Recognition of a RusA family endonuclease by a minibinder

A leucine on the face of a helix marks this site on the RusA family crossover junction endodeoxyribonuclease from Peptostreptococcaceae. A valine and an isoleucine continue its nonpolar surface, with a lysine-bearing strand to one side and a tyrosine-bearing strand to the other. All structures and binding outcomes described here were computed, and none was measured.

Target sequence: MRKVKFKIATPVVAKQRPRLGKNGHIYTPTETKVFEQICKLSYKDYYFDKEYIAVKIKFLFEVPKSYSNKKREEALKGNIRPTKADIDNYIKSVLDGLNGVAWSDDRYITAIMAEKVFAEKSEVIVEIENIA

Starting sequence of the 67-residue binder: GLEMLRRAINSRGDTVKLARDKNDDPGNPDGDRWLVVVISPDGEDVRVAADSPSYDEALRVYRRAAQ

Structure prediction before any mutation:
Amino acid sequence: MRKVKFKIATPVVAKQRPRLGKNGHIYTPTETKVFEQICKLSYKDYYFDKEYIAVKIKFLFEVPKSYSNKKREEALKGNIRPTKADIDNYIKSVLDGLNGVAWSDDRYITAIMAEKVFAEKSEVIVEIENIA
Amino acid sequence: GLEMLRRAINSRGDTVKLARDKNDDPGNPDGDRWLVVVISPDGEDVRVAADSPSYDEALRVYRRAAQ
């Protein structure tokens, strides 16, 4: 049984739709590309080669500075949750960044758990565990 | 594409990486981005020390982090 846990202090970016650029070309937004590259650069651990794995991801979103003190307190307690973009888009960003870097192929991910919450600072927390 | 430029182990045992996210997408109006990440010795704590359109700024951050 092998378990890897790491966290990245970074703003969290969801997988975005391709955009229409100059000269009619389709491109991926820079924020999405950079976030996936950050995930790729951040991984410094065991490579799960053709192993059945479970992945747990916690997305911590910094409480907006525009929140009142009361609203901030409720957000940090978990009574207000981030609702910008669907959680599946955030999951996709992490998986795309780690594919071929942390594991050989997404097909071996047989379980995923994820949550998004407010926090003092933006972070992505990732746990990867092979399934005995 | 991602281009690894420099890698070092600093005095605390952190792995420090400088990389270029090359804008090789002709439709994207943005330029390249230079990234510096600092990874703790056990690999568990990572921080993004730089994400900059300026190579010189990212290199300065890299050199400071790599001390």

In the starting model, the binder's sheet lay across the target helix, with binder Leu2, Ala19, Leu35 and Val37 gathered around target Leu41. Binder Glu44 and Val46 paired with the backbone of the target's strand, and a binder loop reached target Tyr27 and Thr30. Each variant was made from the reference, the best design up to that point, and compared with it.

The first variant combined Asp21Asn and Glu44Asp. Binder Asp21 had rested against target Gln37, and Glu44 had shared a backbone hydrogen bond with target Lys7. Carrying these substitutions, the binder was predicted to be greatly impaired in binding. It had no reliable modelled position, so the contacts could not explain why such conservative changes cost so much.

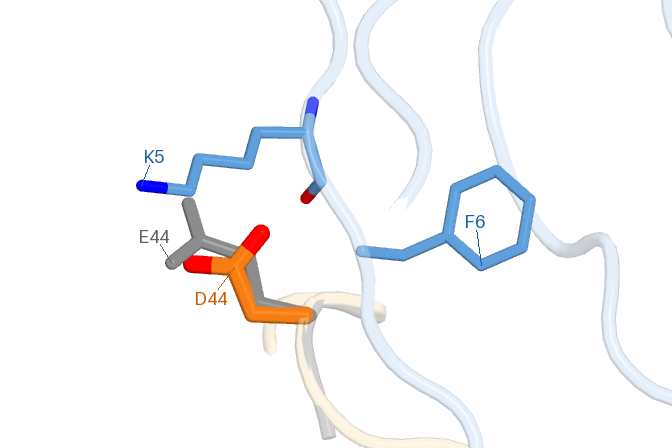
Glu44Asp near target Lys5 and Phe6, overlaid on the reference pose, with the old side chain gray, the new one orange and target residues blue. Each close-up shows one of several predicted models, with close polar atoms joined by dashes; some don't hold up in repeat predictions, and the text doesn't count them.

Glu44Asp was next paired with Gly27Asp, at a binder loop glycine that had only brushed target Gly21, Lys22, His25 and Tyr27. For predicted binding, the pair was strongly detrimental. The arrangement of the complex became uncertain. Glycine permits backbone angles that aspartate adopts less readily, but the shared Glu44Asp could equally have been responsible.

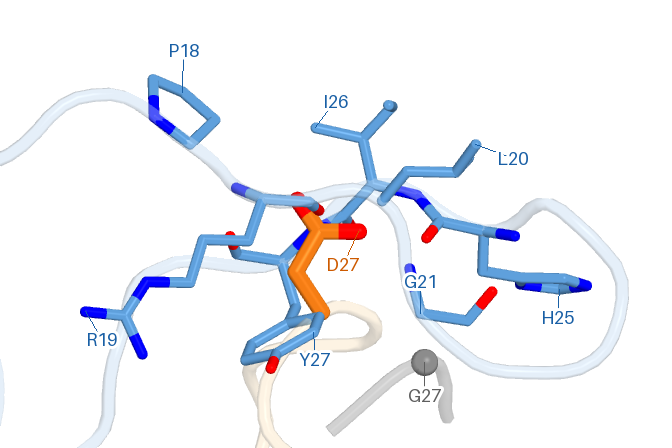
Gly27Asp, overlaid on the reference pose, near target Gly21, His25 and Tyr27.

Leu2Trp and Ala19Trp placed large rings at two binder positions touching target Leu41; Leu2 had also met target Gln37 and Lys40. According to the prediction, this variant bound far worse than the reference. No dependable pose emerged. Two tryptophans may have exceeded the room available over the helix.

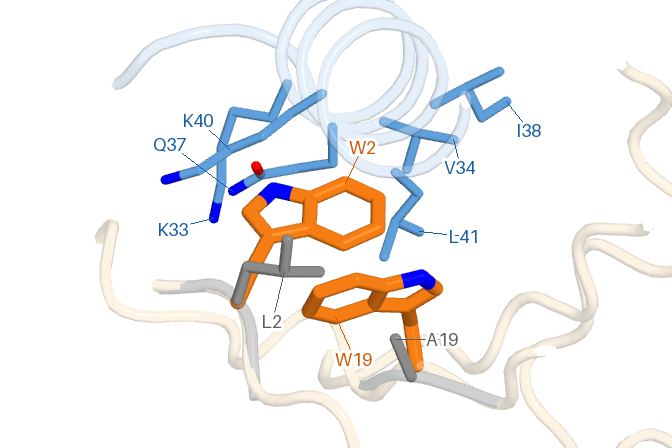
Leu2Trp and Ala19Trp, overlaid on the reference pose, beside target Gln37, Lys40 and Leu41.

Asp21Tyr and Asp25Tyr replaced the binder's contact with target Gln37 and an aspartate that had lain against target Tyr27 while hydrogen bonding to the backbone of target Thr28. The calculation flagged the variant as probably much looser than the reference. Its placement was unresolved. Tyrosine might have been unable to reproduce the short polar reach of Asp25.

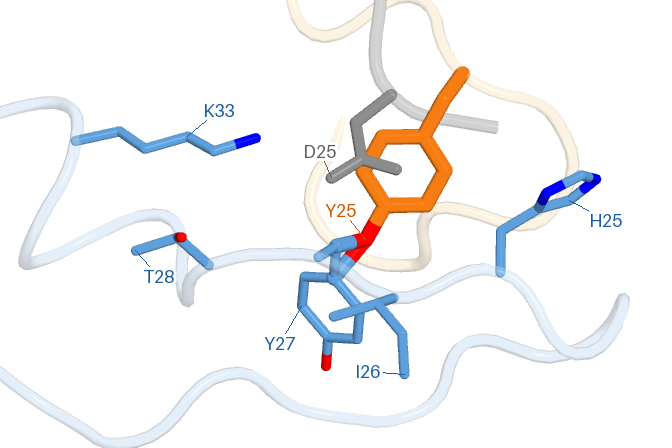
Asp25Tyr with target His25, Tyr27 and Thr28.

Ala19Val and Leu35Phe enlarged two nonpolar binder residues, both adjoining target Leu41, with Leu35 also covering target Val34. Following these substitutions, the binder was expected to bind much less tightly. The model found no convincing fit, perhaps because the added branch and ring crowded an already filled space.

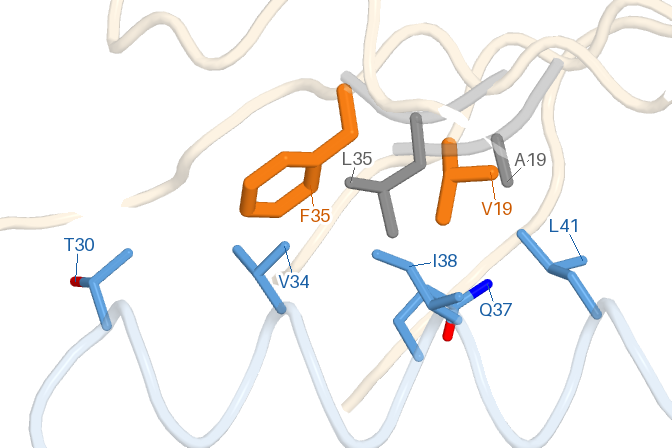
Leu35Phe and Ala19Val facing target Val34, Ile38 and Leu41.

Asp24Gly and Arg47Tyr altered binder residues that had merely grazed target Lys33 and Ala9, respectively. With this pair, the binder was severely impaired in computed binding. No trustworthy pose remained, and the slight original contacts offered no explanation.

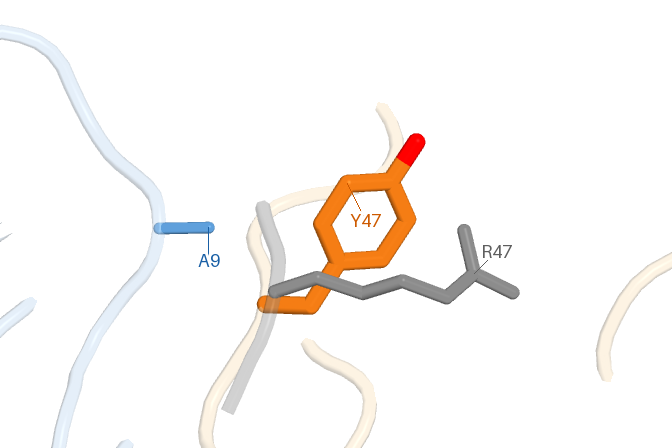
Arg47Tyr, overlaid on the reference pose, near target Ala9.

Asp21His and Asp25Phe returned to the binder aspartates that met target Gln37 and target Tyr27 and Thr28. As far as modelled binding went, the combination was highly detrimental. The binder could not be placed with confidence. As with the tyrosines, an aromatic ring at position 25 was a possible cause, though it was not tested alone.

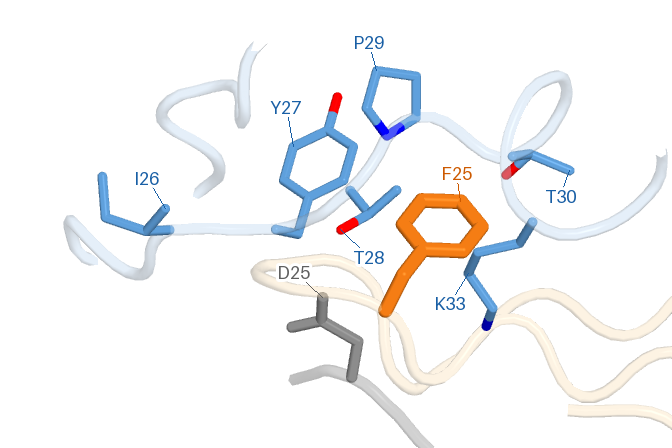
Asp25Phe, overlaid on the reference pose, beside target Tyr27, Thr28 and Thr30.

Gly43Ala and Asp51Asn changed a binder loop glycine lying lightly against target Phe6 and Lys44, and a strand aspartate just touching target Val34. The prediction had this variant binding far better than the reference, and it became the new reference. Ala43 packed against target Lys44, while Asn51 skimmed target Glu31, Val34 and Ile38. Binder Thr15 lost its hydrogen bond to target Lys44, and binder Arg33 its contact with target Thr30. The new methyl group may have added packing and steadied the loop, and the neutral amide may have eased repulsion from target Glu31; their contributions could not be separated.

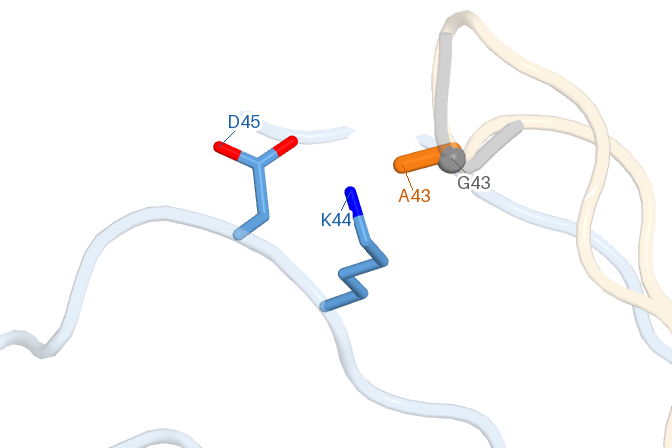
Gly43Ala beside target Lys44 and Asp45.

On this background, Ala19Val was combined with Glu44Leu, changing binder residues that touched target Leu41 and the backbone of target Lys7. The variant was flagged as probably far looser than the reference. Its pose was indeterminate. Valine might again have crowded position 19, or the loss of an acid near the target's lysines might have mattered.

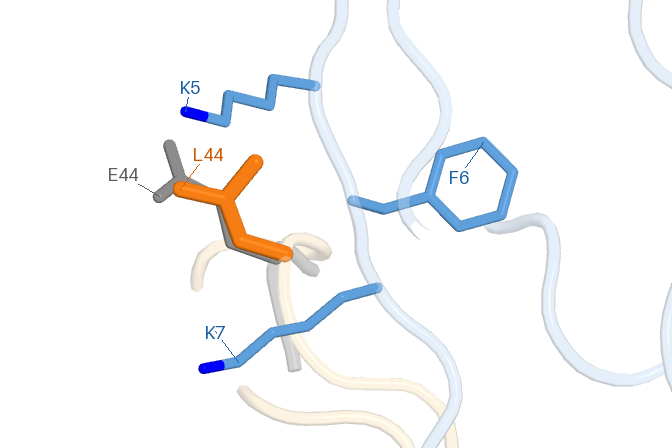
Glu44Leu, overlaid on the reference pose, near target Lys5, Phe6 and Lys7.

Arg33Ala and Val46Ile came next. Binder Arg33 had formed a salt bridge with target Glu31 and leaned on target Val34; Val46 had paired with the backbone of target Lys7 and Ala9 and nestled against target Ile8 and Ser42. After these changes, much weaker binding was expected. No settled complex was obtained. Alanine could not supply the salt bridge, and isoleucine may have pushed the paired strands apart.

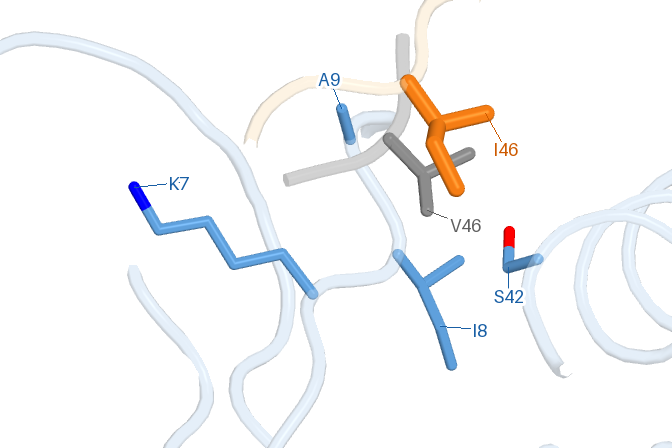
Val46Ile among target Lys7, Ile8, Ala9 and Ser42.

Asn28Asp and Asn51Gln altered binder asparagines, the first lying on target Tyr27 and hydrogen bonding to target Thr30, the second lightly touching target Glu31, Val34 and Ile38. Carrying both, the binder was greatly impaired in predicted binding, with no credible pose. An extra charge in an already acidic binder loop may have been unfavorable, as may the longer amide.

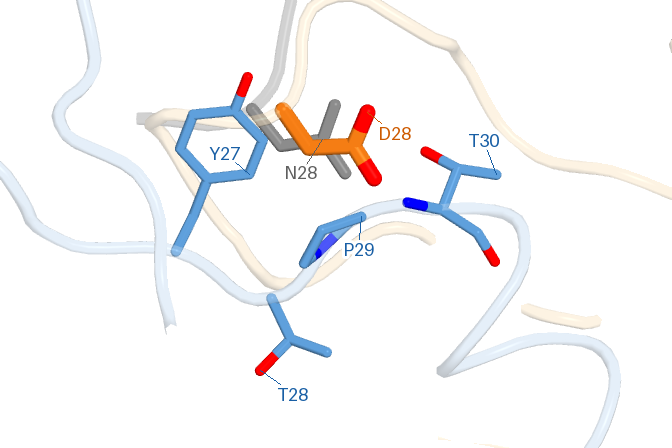
Asn28Asp, overlaid on the reference pose, beside target Tyr27 and Thr30.

Glu44Asp was then joined by Val48Thr. Binder Glu44 had paired with the backbone of target Lys7, and Val48 had packed against target Ile38. For computed binding, the pair was strongly detrimental. Asp44 retained a hydrogen bond to target Lys7, but Thr48 only grazed target Ala9, Thr10 and Ile38, and binder Asp45 lost its salt bridge to target Lys7. At target Lys44, binder Thr15 and Ala43 lost packing while Thr15 and Ser40 gained hydrogen bonds. A hydroxyl in place of a methyl plausibly suited the nonpolar target Ile38 poorly, although Asp44 remained a suspect.

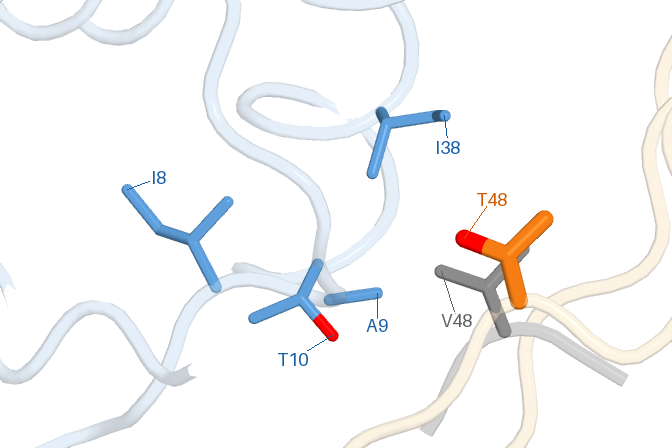
Val48Thr with target Ile8, Ala9, Thr10 and Ile38.

Ala19Leu and Glu44Gln enlarged the binder's alanine on target Leu41 and neutralized its glutamate beside target Lys7. According to the model, this variant bound much worse than the reference. Its position was again uncertain. Crowding at position 19 and lost charge at position 44 were both possible causes.

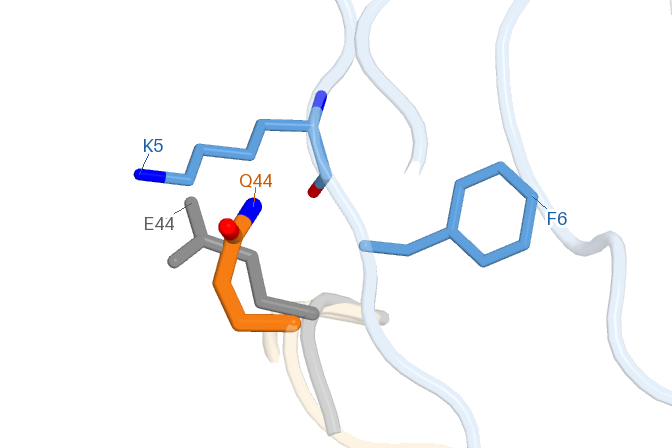
Glu44Gln, overlaid on the reference pose, near target Lys5 and Phe6.

Asn23Tyr and Asp45Ala replaced a binder residue scarcely touching target Lys33 and the aspartate salt-bridged to target Lys7. The calculation marked the variant as probably much looser. Tyr23 found no lasting contact, and Ala45 only brushed target Lys7. Binder Val48 gained a backbone hydrogen bond with target Ala9 and packing on target Thr10, while binder Asp21 lost a hydrogen bond to target Gln37. Removing the acid from beside a lysine may have outweighed the gains.

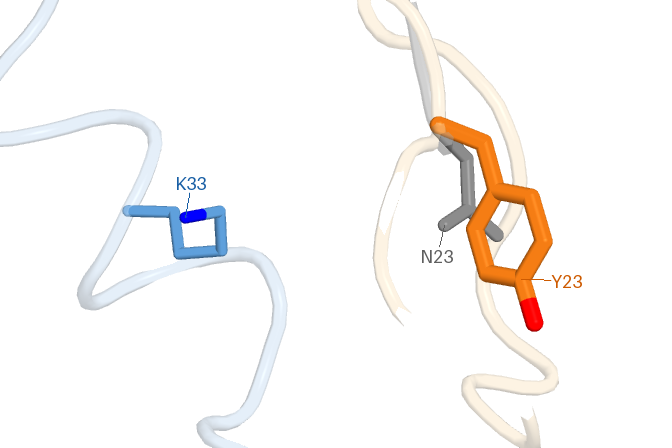
Asn23Tyr near target Lys33.

Leu2Lys and Glu44Tyr changed the binder leucine then touching target Gln37 and Leu41, and the glutamate paired with target Lys7. Following these substitutions, the binder was predicted to bind far less tightly. Yet Lys2 formed a salt bridge with target Glu36 and met target Gln37 and Lys40, while Tyr44 kept the backbone pairing and lay against target Lys5 and Phe6. Position 2 no longer covered target Leu41, however, and binder Asp21 lost its hold on target Gln37. The new surface contacts apparently did not repay these losses or that of the glutamate.

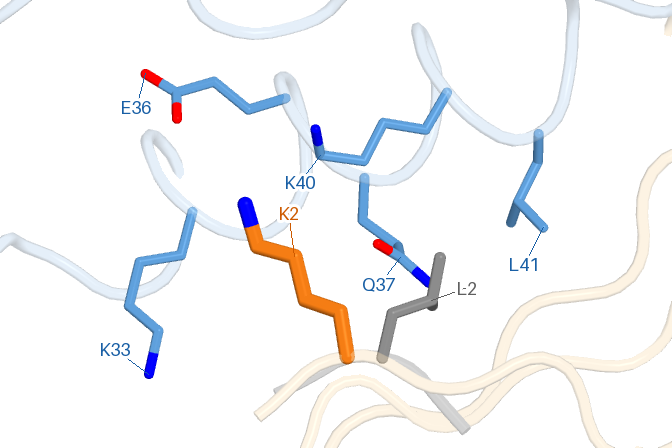
Leu2Lys with target Glu36, Gln37, Lys40 and Leu41.

Asp25Ser and Leu35Phe replaced the binder aspartate on target Tyr27 and the leucine now spanning target Val34, Ile38 and Leu41. So altered, the binder was severely impaired in modelled binding and lacked a reliable pose. Phenylalanine may again have fitted the helix poorly. Because serine is small, bulk alone could not account for all the changes tried at position 25.

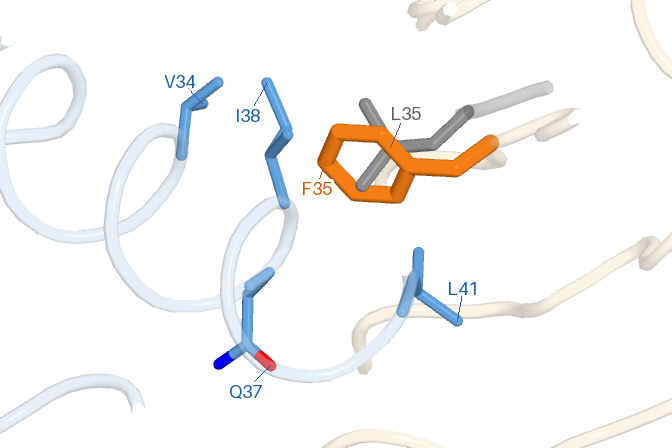
Leu35Phe against target Val34, Ile38 and Leu41.

Lys17Gln and Val46Ile changed the binder lysine that hydrogen bonded to the backbone of target Leu41 and the valine paired with the target's strand beside its Ile8 and Ser42. As far as predicted binding went, they were highly detrimental. No firm placement resulted. The recurrence of Val46Ile suggested limited room there, though the shorter glutamine might also have missed the target backbone.

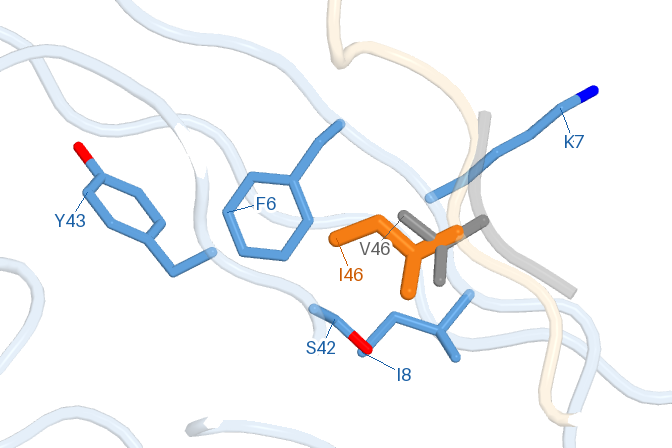
Val46Ile, overlaid on the reference pose, near target Lys7, Ile8 and Ser42.

Asp21His was paired with Asp45Glu. Binder Asp21 had touched and hydrogen bonded to target Gln37, and Asp45 had formed the salt bridge with target Lys7. According to the prediction, this variant bound better than the reference, and it was carried forward. His21 gave up the hydrogen bond but lay across target Lys33, Val34 and Gln37; Glu45 packed along target Lys7 without the salt bridge. The ring's broader coverage may have helped, while glutamate preserved the negative charge, but neither was isolated. The earlier loss with Asp21His may therefore have reflected its partner, Asp25Phe, or the different background.

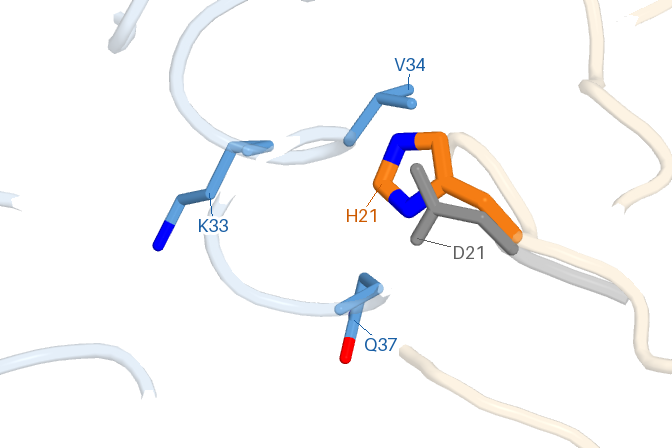
Asp21His against target Lys33, Val34 and Gln37.

This variant was the best overall, combining Asp21His, Gly43Ala, Asp45Glu and Asp51Asn. It had a confidently modelled interface and was predicted to bind far better than the starting design.

Final sequence: GLEMLRRAINSRGDTVKLARHKNDDPGNPDGDRWLVVVISPDAEEVRVAANSPSYDEALRVYRRAAQ

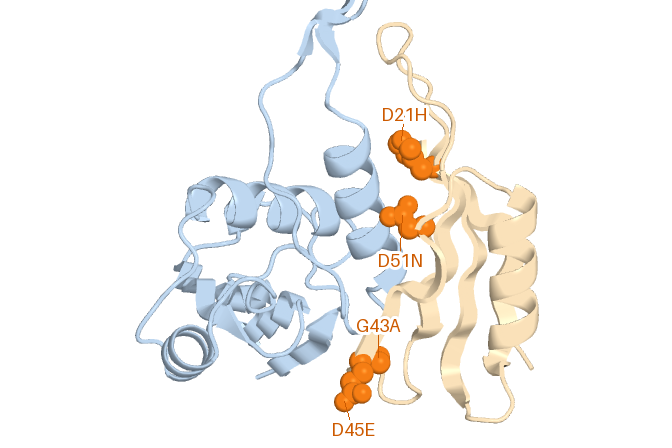
The final complex, with the target pale blue, the binder pale orange and side chains that differ from the start as orange spheres.

For this target, the predictions favor a closely fitted nonpolar surface over its Val34, Ile38 and Leu41, supplied by binder Leu2, Ala19, Leu35, Val37 and Val48, with His21 alongside. They favor backbone pairing with target Lys7 and Ala9 through binder Glu44 and Val46, an acid at binder position 45, alanine at 43 against target Lys44, and asparagine at 51. The preferred design also keeps binder Lys17 bonded to the target backbone, binder Arg33 opposite target Glu31, and the binder loop residues Asp25, Asn28 and Asp30 at target Tyr27 and Thr30.

The predictions disfavor larger side chains at binder positions 19, 35 and 46, tryptophan or lysine at 2, threonine at 48, and the replacements tried for Asp25 and Glu44. Since every substitution came with a partner, these preferences remain inferences from pairs.